Interviewer: The target is Activator of Hsp90 ATPase homologue 1/2-like C-terminal domain-containing protein.

Target sequence: MVESRFVYVTYIRTTPEKLWQALIDPEFTRRYWAETWQDCAWQVGATWKLMIPDGRVGDSGEVIELVPHRRLVLSWRNEFKAELRDEVPTRLTYELEPQGDSVKLTLIHESEMPGSKLIEAVSGGWPLILASLKSLLETGESLDATRRWPEGV

Starting minibinder: SRPLTAEEQEFLQALERDPRLRRAYERQLRAARAAAGLDDDDDDDEEVEYLVFAFMLSIYLYFYKDANQ

Modelled complex:
């Protein structure tokens, strides 16, 4: 019963192991994801939180599926804005597929709610964050635009 | 120029009426320009400006709370 969905596919010149590390390791996520990091034990059933650098929790959920270097599924709700927090939890899926010297990364973010404001809000941000991730892995530098949490926000 | 989406229009209006958001945007843009080495030519920084706008729009839609709420 998926009623809202965002799908993004990108190819990154890297290995599945390195891409996996960049998706879960705070040393990587801080560099391309505006200094945020994920507080999680990384096992099925573990609580997951997206931490803002100033200590606030941006998002939360739990690990639904975890197959190292291949597939990660999280439940995902926003903790930050009332109208987003009141939505039913969404589901985020990462799929990693080796393709020659690259990895095909598929991101699927979906909700059972039609017209989900959470899905609408992340649809603008995911392409930019994933482009920054690709830049980091291919060149050693993330995109400047996504490197820092905006002061005062 | 192409028509703005409803979300882009809302964000631009918020930048005009909300000094806290506007200062955050200006700081992000200044930092990105400095990292790219762009200080002297407005035409050369269109890609940087676009990326900062897109990022800050996403932050606005997903994370920003009005200071008076």
């Amino acid at each position: 019963m998926v009623e809202s969905r965002f799908v993004y596919v990108t190819y990154i010149r890297t290995t599945p192991e390195k891409l996996w590390q960049a998706l879960i390791d705070p040393e990587f996520t801080r560099r391309y994801w505006a200094e945020t990091w994920q507080d999680c034990a990384w096992q099925v059933g573990a609580t997951w939180k997206l931490m803002i650098p100033d200590g606030r929790v941006g998002d939360s959920g739990e690990v639904i599926e975890l197959v190292p270097h291949r597939r990660l599924v999280l439940s995902w709700r926003n903790e930050f804005k009332a109208e987003l927090r009141d939505e039913v939890p969404t589901r985020l899926t990462y799929e990693l597929e080796p393709q020659g010297d690259s990895v095909k990364l598929t991101l699927i973010h979906e909700s059972e709610m039609p017209g989900s404001k959470l899905i609408e809000a992340v649809s603008g941000g995911w392409p930019l964050i994933l482009a920054s991730l690709k830049s980091l892995l291919e060149t050693g530098e993330s995109l400047d635009a996504t490197r820092r949490w905006p002061e005062g926000v | 120029s192409r028509p703005l989406t409803a979300e882009e229009q809302e964000f631009l209006q918020a930048l005009e009426r909300d000094p806290r958001l506007r200062r955050a945007y200006e700081r992000q843009l200044r930092a990105a320009r400095a990292a790219a080495g762009l200080d002297d030519d407005d035409d050369d920084d269109e890609e940087v400006e676009y990326l900062v706008f897109a990022f800050m729009l996403s932050i606005y839609l997903y994370f920003y709370k009005d200071a008076n709420q």

Designer: All structures and binding outcomes here are computed predictions, not measurements.

Interviewer: What does E7Q/F55H/L61V/K65S do to the starting binder?

Designer: Predicted binding is weaker. In the binder's third helix, F55 rests against target A34, L128, A145, T146 and P150. The smaller, more polar histidine loses A34 and P150, while S65 gives up the lysine's hold on target F80. These losses may outweigh removing E7's charge near target E120 and adding V61's contact with target A121.

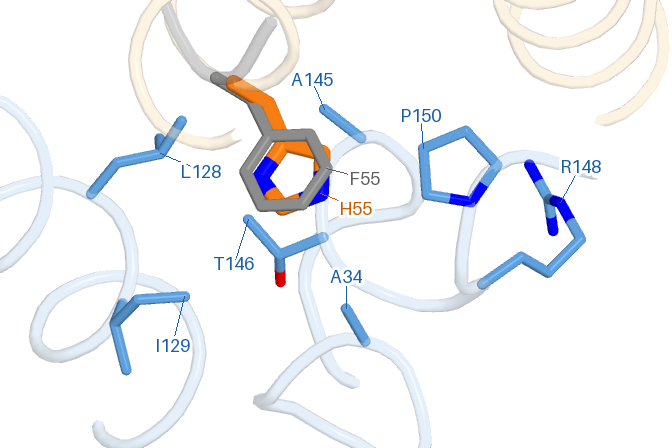
F55H near target A34, L128 and P150, with the old side chain gray, the new one orange and target residues blue. Dashes in these pictures mark polar contacts in a single prediction; the text follows the consensus of the predictions, so the two can differ.

Interviewer: And A24V/S58A/I59V/Y64F?

Designer: It is expected to reduce affinity sharply, and no reliable complex emerges. Binder I59 normally lies against target W149 and P150, so shortening it could matter, but any of the substitutions might be responsible.

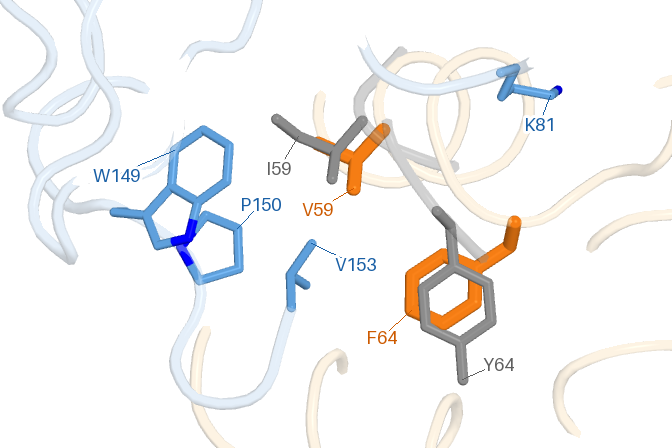
I59V and Y64F beside target K81, W149, P150 and V153.

Interviewer: How about A32R/M56L/Y60P/F63T?

Designer: Predicted binding is much weaker, with the binder's placement uncertain. Proline at 60 could distort the third helix, whose backbone hydrogen-bonds to target K81. Threonine also removes the F63 ring that meets target I52, G58, F80 and W149. Neither suspect is isolated here.

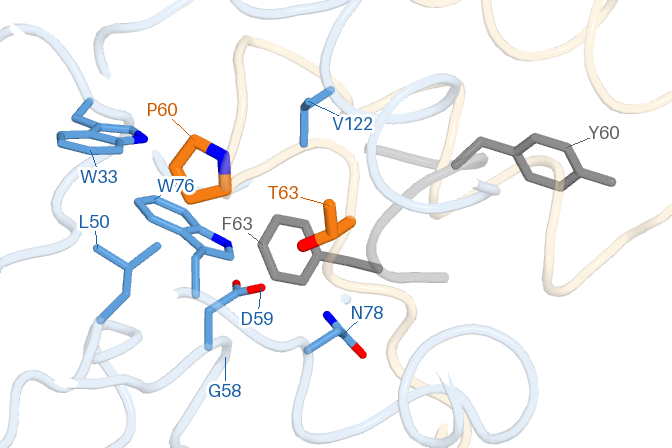
F63T and Y60P with target L50, G58, D59 and N78.

Interviewer: What about Y64K alone?

Designer: A large drop in affinity is expected. Y64, just past the third helix, touches target V153 and bonds through its backbone to target K81. A positive charge may sit poorly near that lysine, though no dependable pose is available to check.

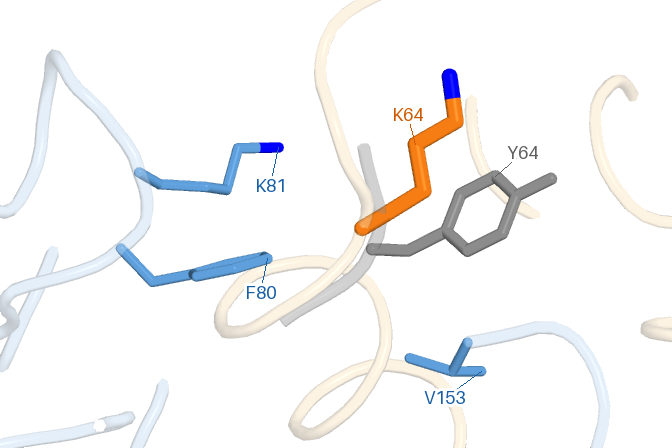
Y64K near target F80, K81 and V153.

Interviewer: And L61S?

Designer: Predicted binding is essentially unchanged. Leucine and serine make the same backbone hydrogen bond to target K81, so the side chain seems to contribute little. The starting design remains the template, the best so far on which each variant is built.

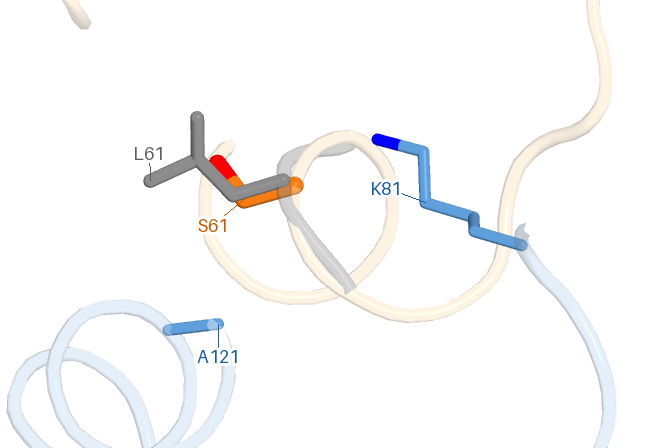
L61S beside target K81 and A121.

Interviewer: What happens with F63Y?

Designer: Predicted binding is stronger, and this becomes the template. The ring stays against target G58, F80 and W149 and gains a hydrogen bond to target D59. A hydroxyl suits a carboxylate at the edge of a nonpolar pocket, which probably outweighs losing contact with target I52.

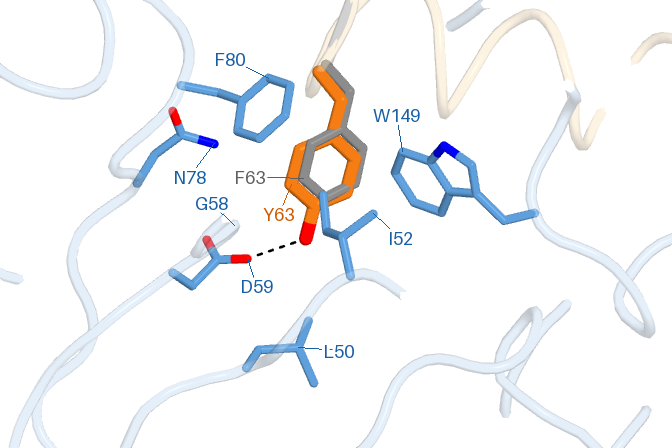
F63Y among target I52, G58, D59, F80 and W149.

Interviewer: And A35Q/S58G/L61I/Y62W?

Designer: That combination is expected to reduce affinity. Binder Q35 gains a hydrogen bond to target R147 and I61 reaches target A121, but W62 loses the tyrosine's bond to target W76. Binder K65 also lets go of target F80, and glycine at 58 may loosen the helix.

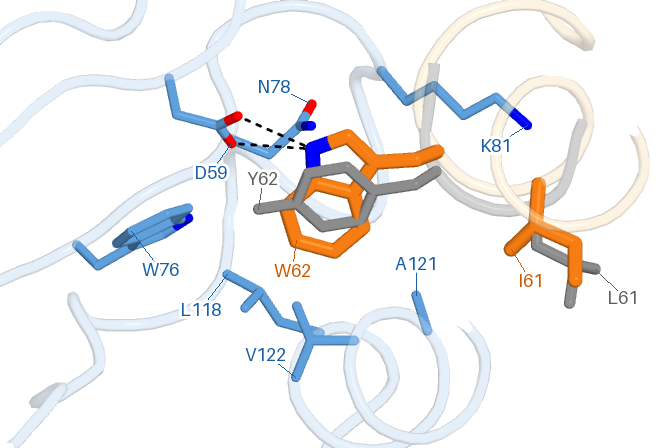
Y62W and L61I near target D59, W76, N78 and A121.

Interviewer: How does S58F fare?

Designer: It is expected to enhance affinity and joins the template. Serine only grazes a target helix, whereas phenylalanine lies against its A121, G124 and G125. Those small residues leave an open surface that a flat, nonpolar ring can cover, which likely explains the gain.

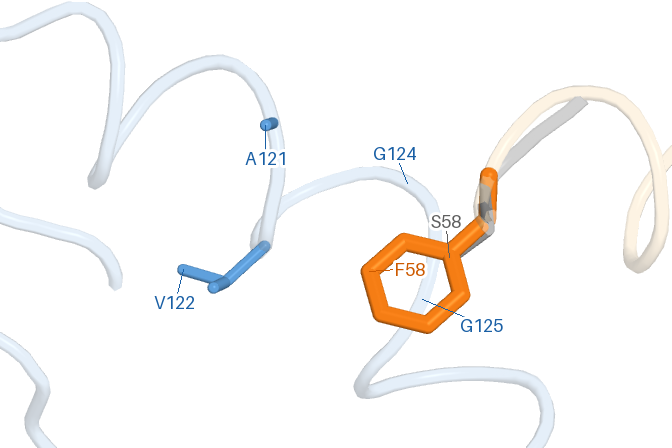
S58F against target A121, V122, G124 and G125.

Interviewer: What of R27H?

Designer: Predicted binding holds steady, so R27 stays. From the binder's second helix, arginine forms a salt bridge with target E151 and a hydrogen bond to its backbone. Histidine merely touches E151, suggesting those polar links add little.

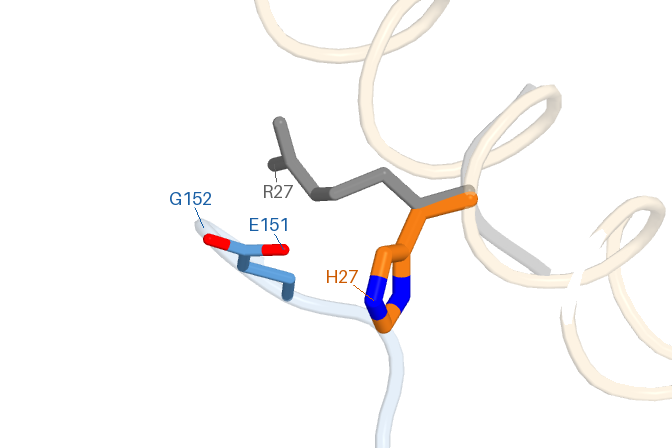
R27H beside target E151 and G152.

Interviewer: And M56V/I59V/K65R/Q69E?

Designer: Here predicted binding weakens. Binder V56 largely loses methionine's contact with target P150, though V59 still meets target W149 and P150. R65 bonds to the backbone of target F80 but puts positive charge near target R85, and E69 drops a hydrogen bond to target R56. The cost could be shared.

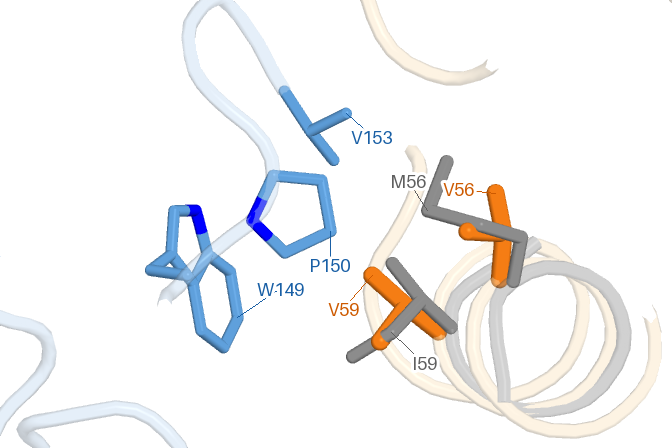
I59V and M56V near target W149, P150 and V153.

Interviewer: What comes of L38V/A54S/Y62L/Y64L?

Designer: Predicted binding is stronger, making this the template. The contacts don't readily explain why. L62 gives up tyrosine's hydrogen bonds to target D59 and W76 and most of its packing, keeping target A121 and a backbone bond to target N78. S54 eases away from target L128, V38 has no lasting target contact, and L64 still touches target V153.

Elsewhere, binder A24, F55 and F58 newly reach target V153, I129 and V122, respectively. The binder may settle differently, but no single substitution can take the credit.

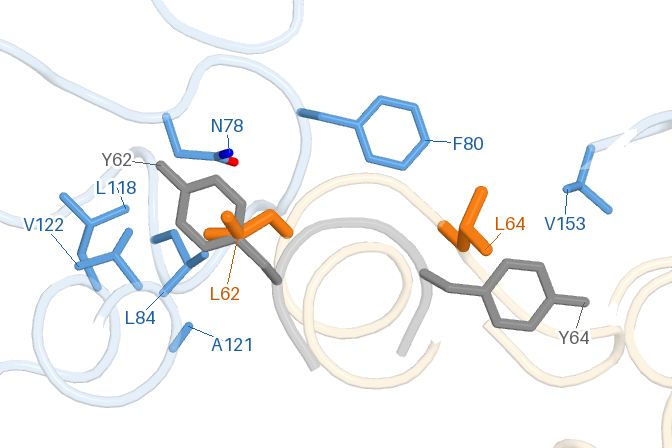
Y62L and Y64L with target N78, A121, V122 and V153.

Interviewer: And L21M?

Designer: No real change in affinity is expected, and L21 is kept. In the second helix, both nonpolar side chains only brush target V153.

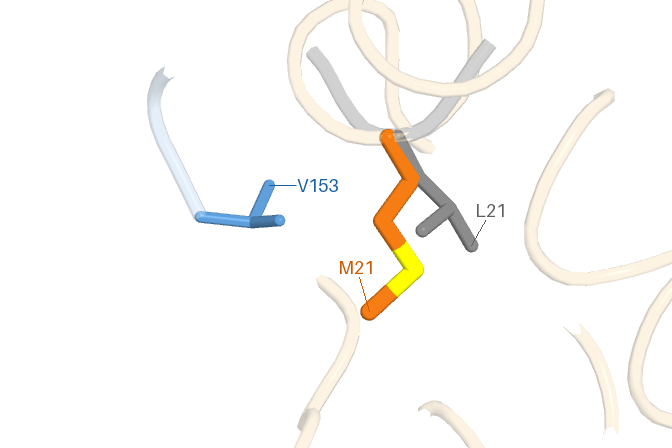
L21M near target V153.

Interviewer: What about F58D/Y60L/L62N/Q69M?

Designer: Predicted binding is far weaker, and the complex has no trustworthy arrangement. Binder F58 had covered target V122, G125 and I129, and L62 had touched target A121. Putting charged and polar groups against that nonpolar surface is a plausible cause.

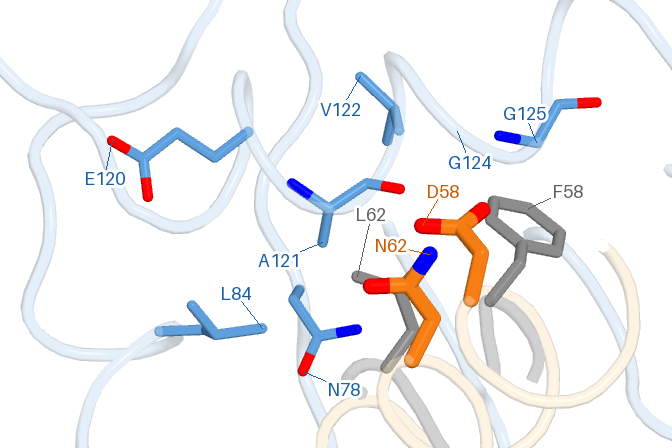
L62N and F58D, overlaid on the template's pose, near target N78, A121, V122 and G125.

Interviewer: And F58Q by itself?

Designer: It is expected to reduce affinity. Glutamine touches target G124 and G125 and hydrogen-bonds to the G125 backbone, but loses target V122 and I129. The new bond apparently cannot replace the ring's hydrophobic packing.

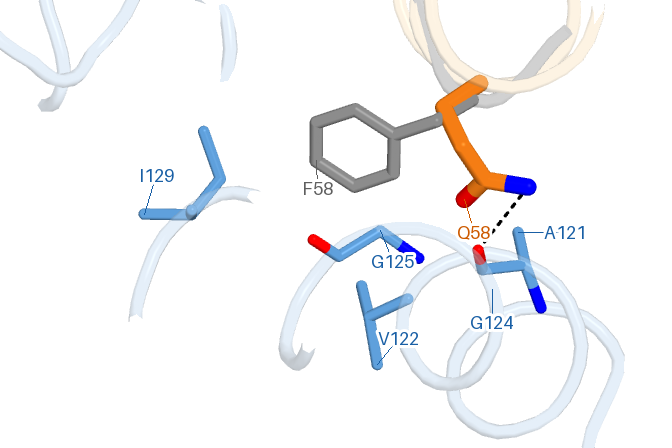
F58Q beside target V122, G124, G125 and I129.

Interviewer: How does L61Y do?

Designer: Predicted binding is weaker. Tyrosine keeps leucine's contact with target A121 and adds a hydrogen bond to target E83, so the contacts don't account for the decline.

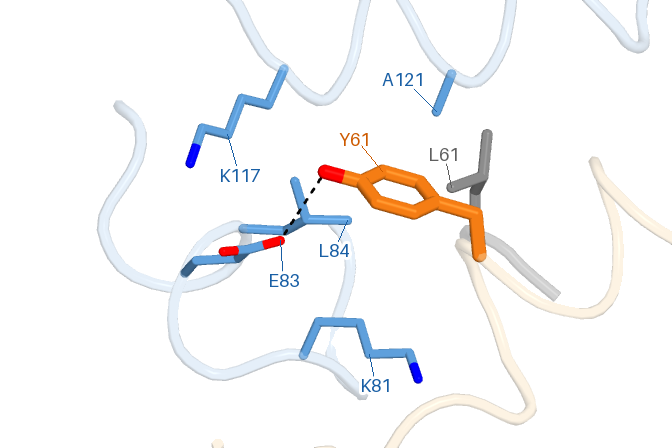
L61Y near target K81, E83 and A121.

Interviewer: And R27F/A35M/L51F/F58M?

Designer: Lower affinity is expected. Binder F27 loses the salt bridge to target E151, M35 still touches target D144, and F51 gains packing against target L128, L143 and A145. M58 meets the same target residues as phenylalanine, though a flexible chain may cover them less well. The cause remains unclear.

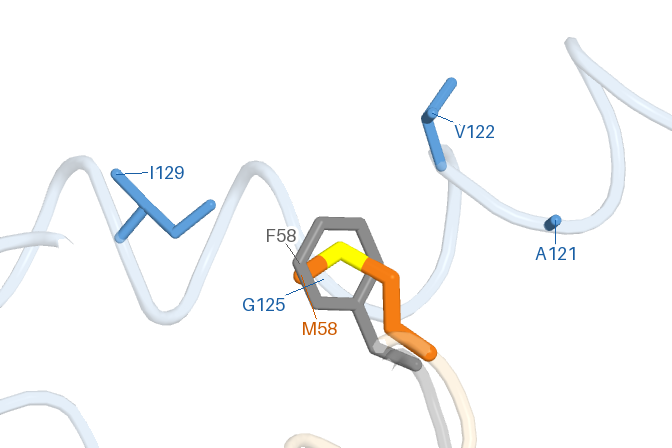
F58M against target A121, V122, G125 and I129.

Interviewer: What does Y63L do?

Designer: Predicted binding falls steeply. Leucine retains target G58 and W149 but loses target I52, the hydrogen bond to target D59 and a backbone bond to target R56. Since phenylalanine also trails tyrosine here, both ring and hydroxyl seem to count.

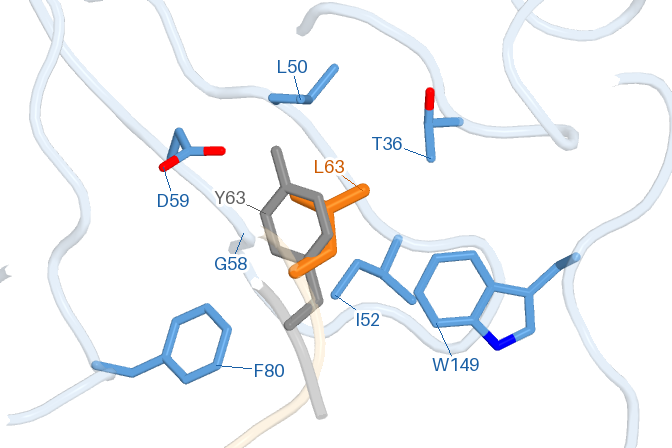
Y63L among target I52, G58, D59 and W149.

Interviewer: And L12K?

Designer: Expected affinity stays about level, so the template is unchanged. Position 12 lies in the binder's first helix, where neither residue makes sustained contact with the target.

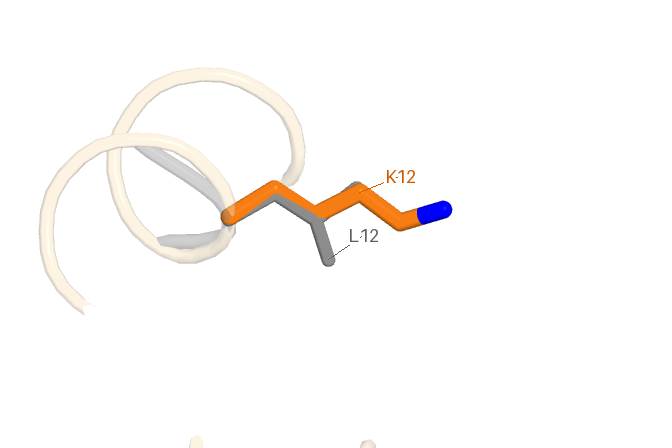
L12K, with no target residue close enough to be drawn.

Interviewer: Which design is best overall?

Designer: The one carrying L38V/A54S/S58F/Y62L/F63Y/Y64L. Its predicted binding is much stronger than the starting design's, and its interface is modelled with confidence.

Final sequence: SRPLTAEEQEFLQALERDPRLRRAYERQLRAARAAAGVDDDDDDDEEVEYLVFSFMLFIYLLYLKDANQ

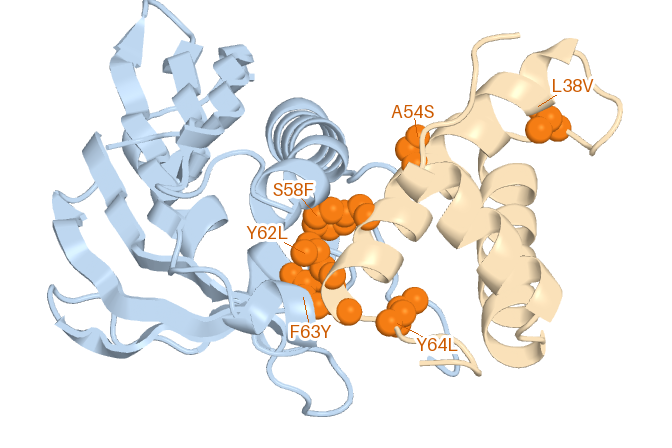
The final complex, with the target pale blue, the binder pale orange and side chains that differ from the start as orange spheres.

Interviewer: What does this target want from a binder?

Designer: The predictions favor an interface centered on the binder's third helix. The clearest preferences are tyrosine at 63, pairing a ring against target W149 with a hydrogen bond to target D59, and phenylalanine at 58, covering target V122, G125 and I129.

Around them, the best design has nonpolar side chains: F55 on target L128 and I129, M56 and I59 on target P150, L62 on target A121, and L64 on target V153. Support for these comes only from combined substitutions. Binder positions 12, 21 and 27 tolerate the single changes tried, and 61 accepts serine.

The predictions argue against lysine at 64, leucine at 63, tyrosine at 61 and trading the ring at 58 for a polar side chain, even one that gains a hydrogen bond.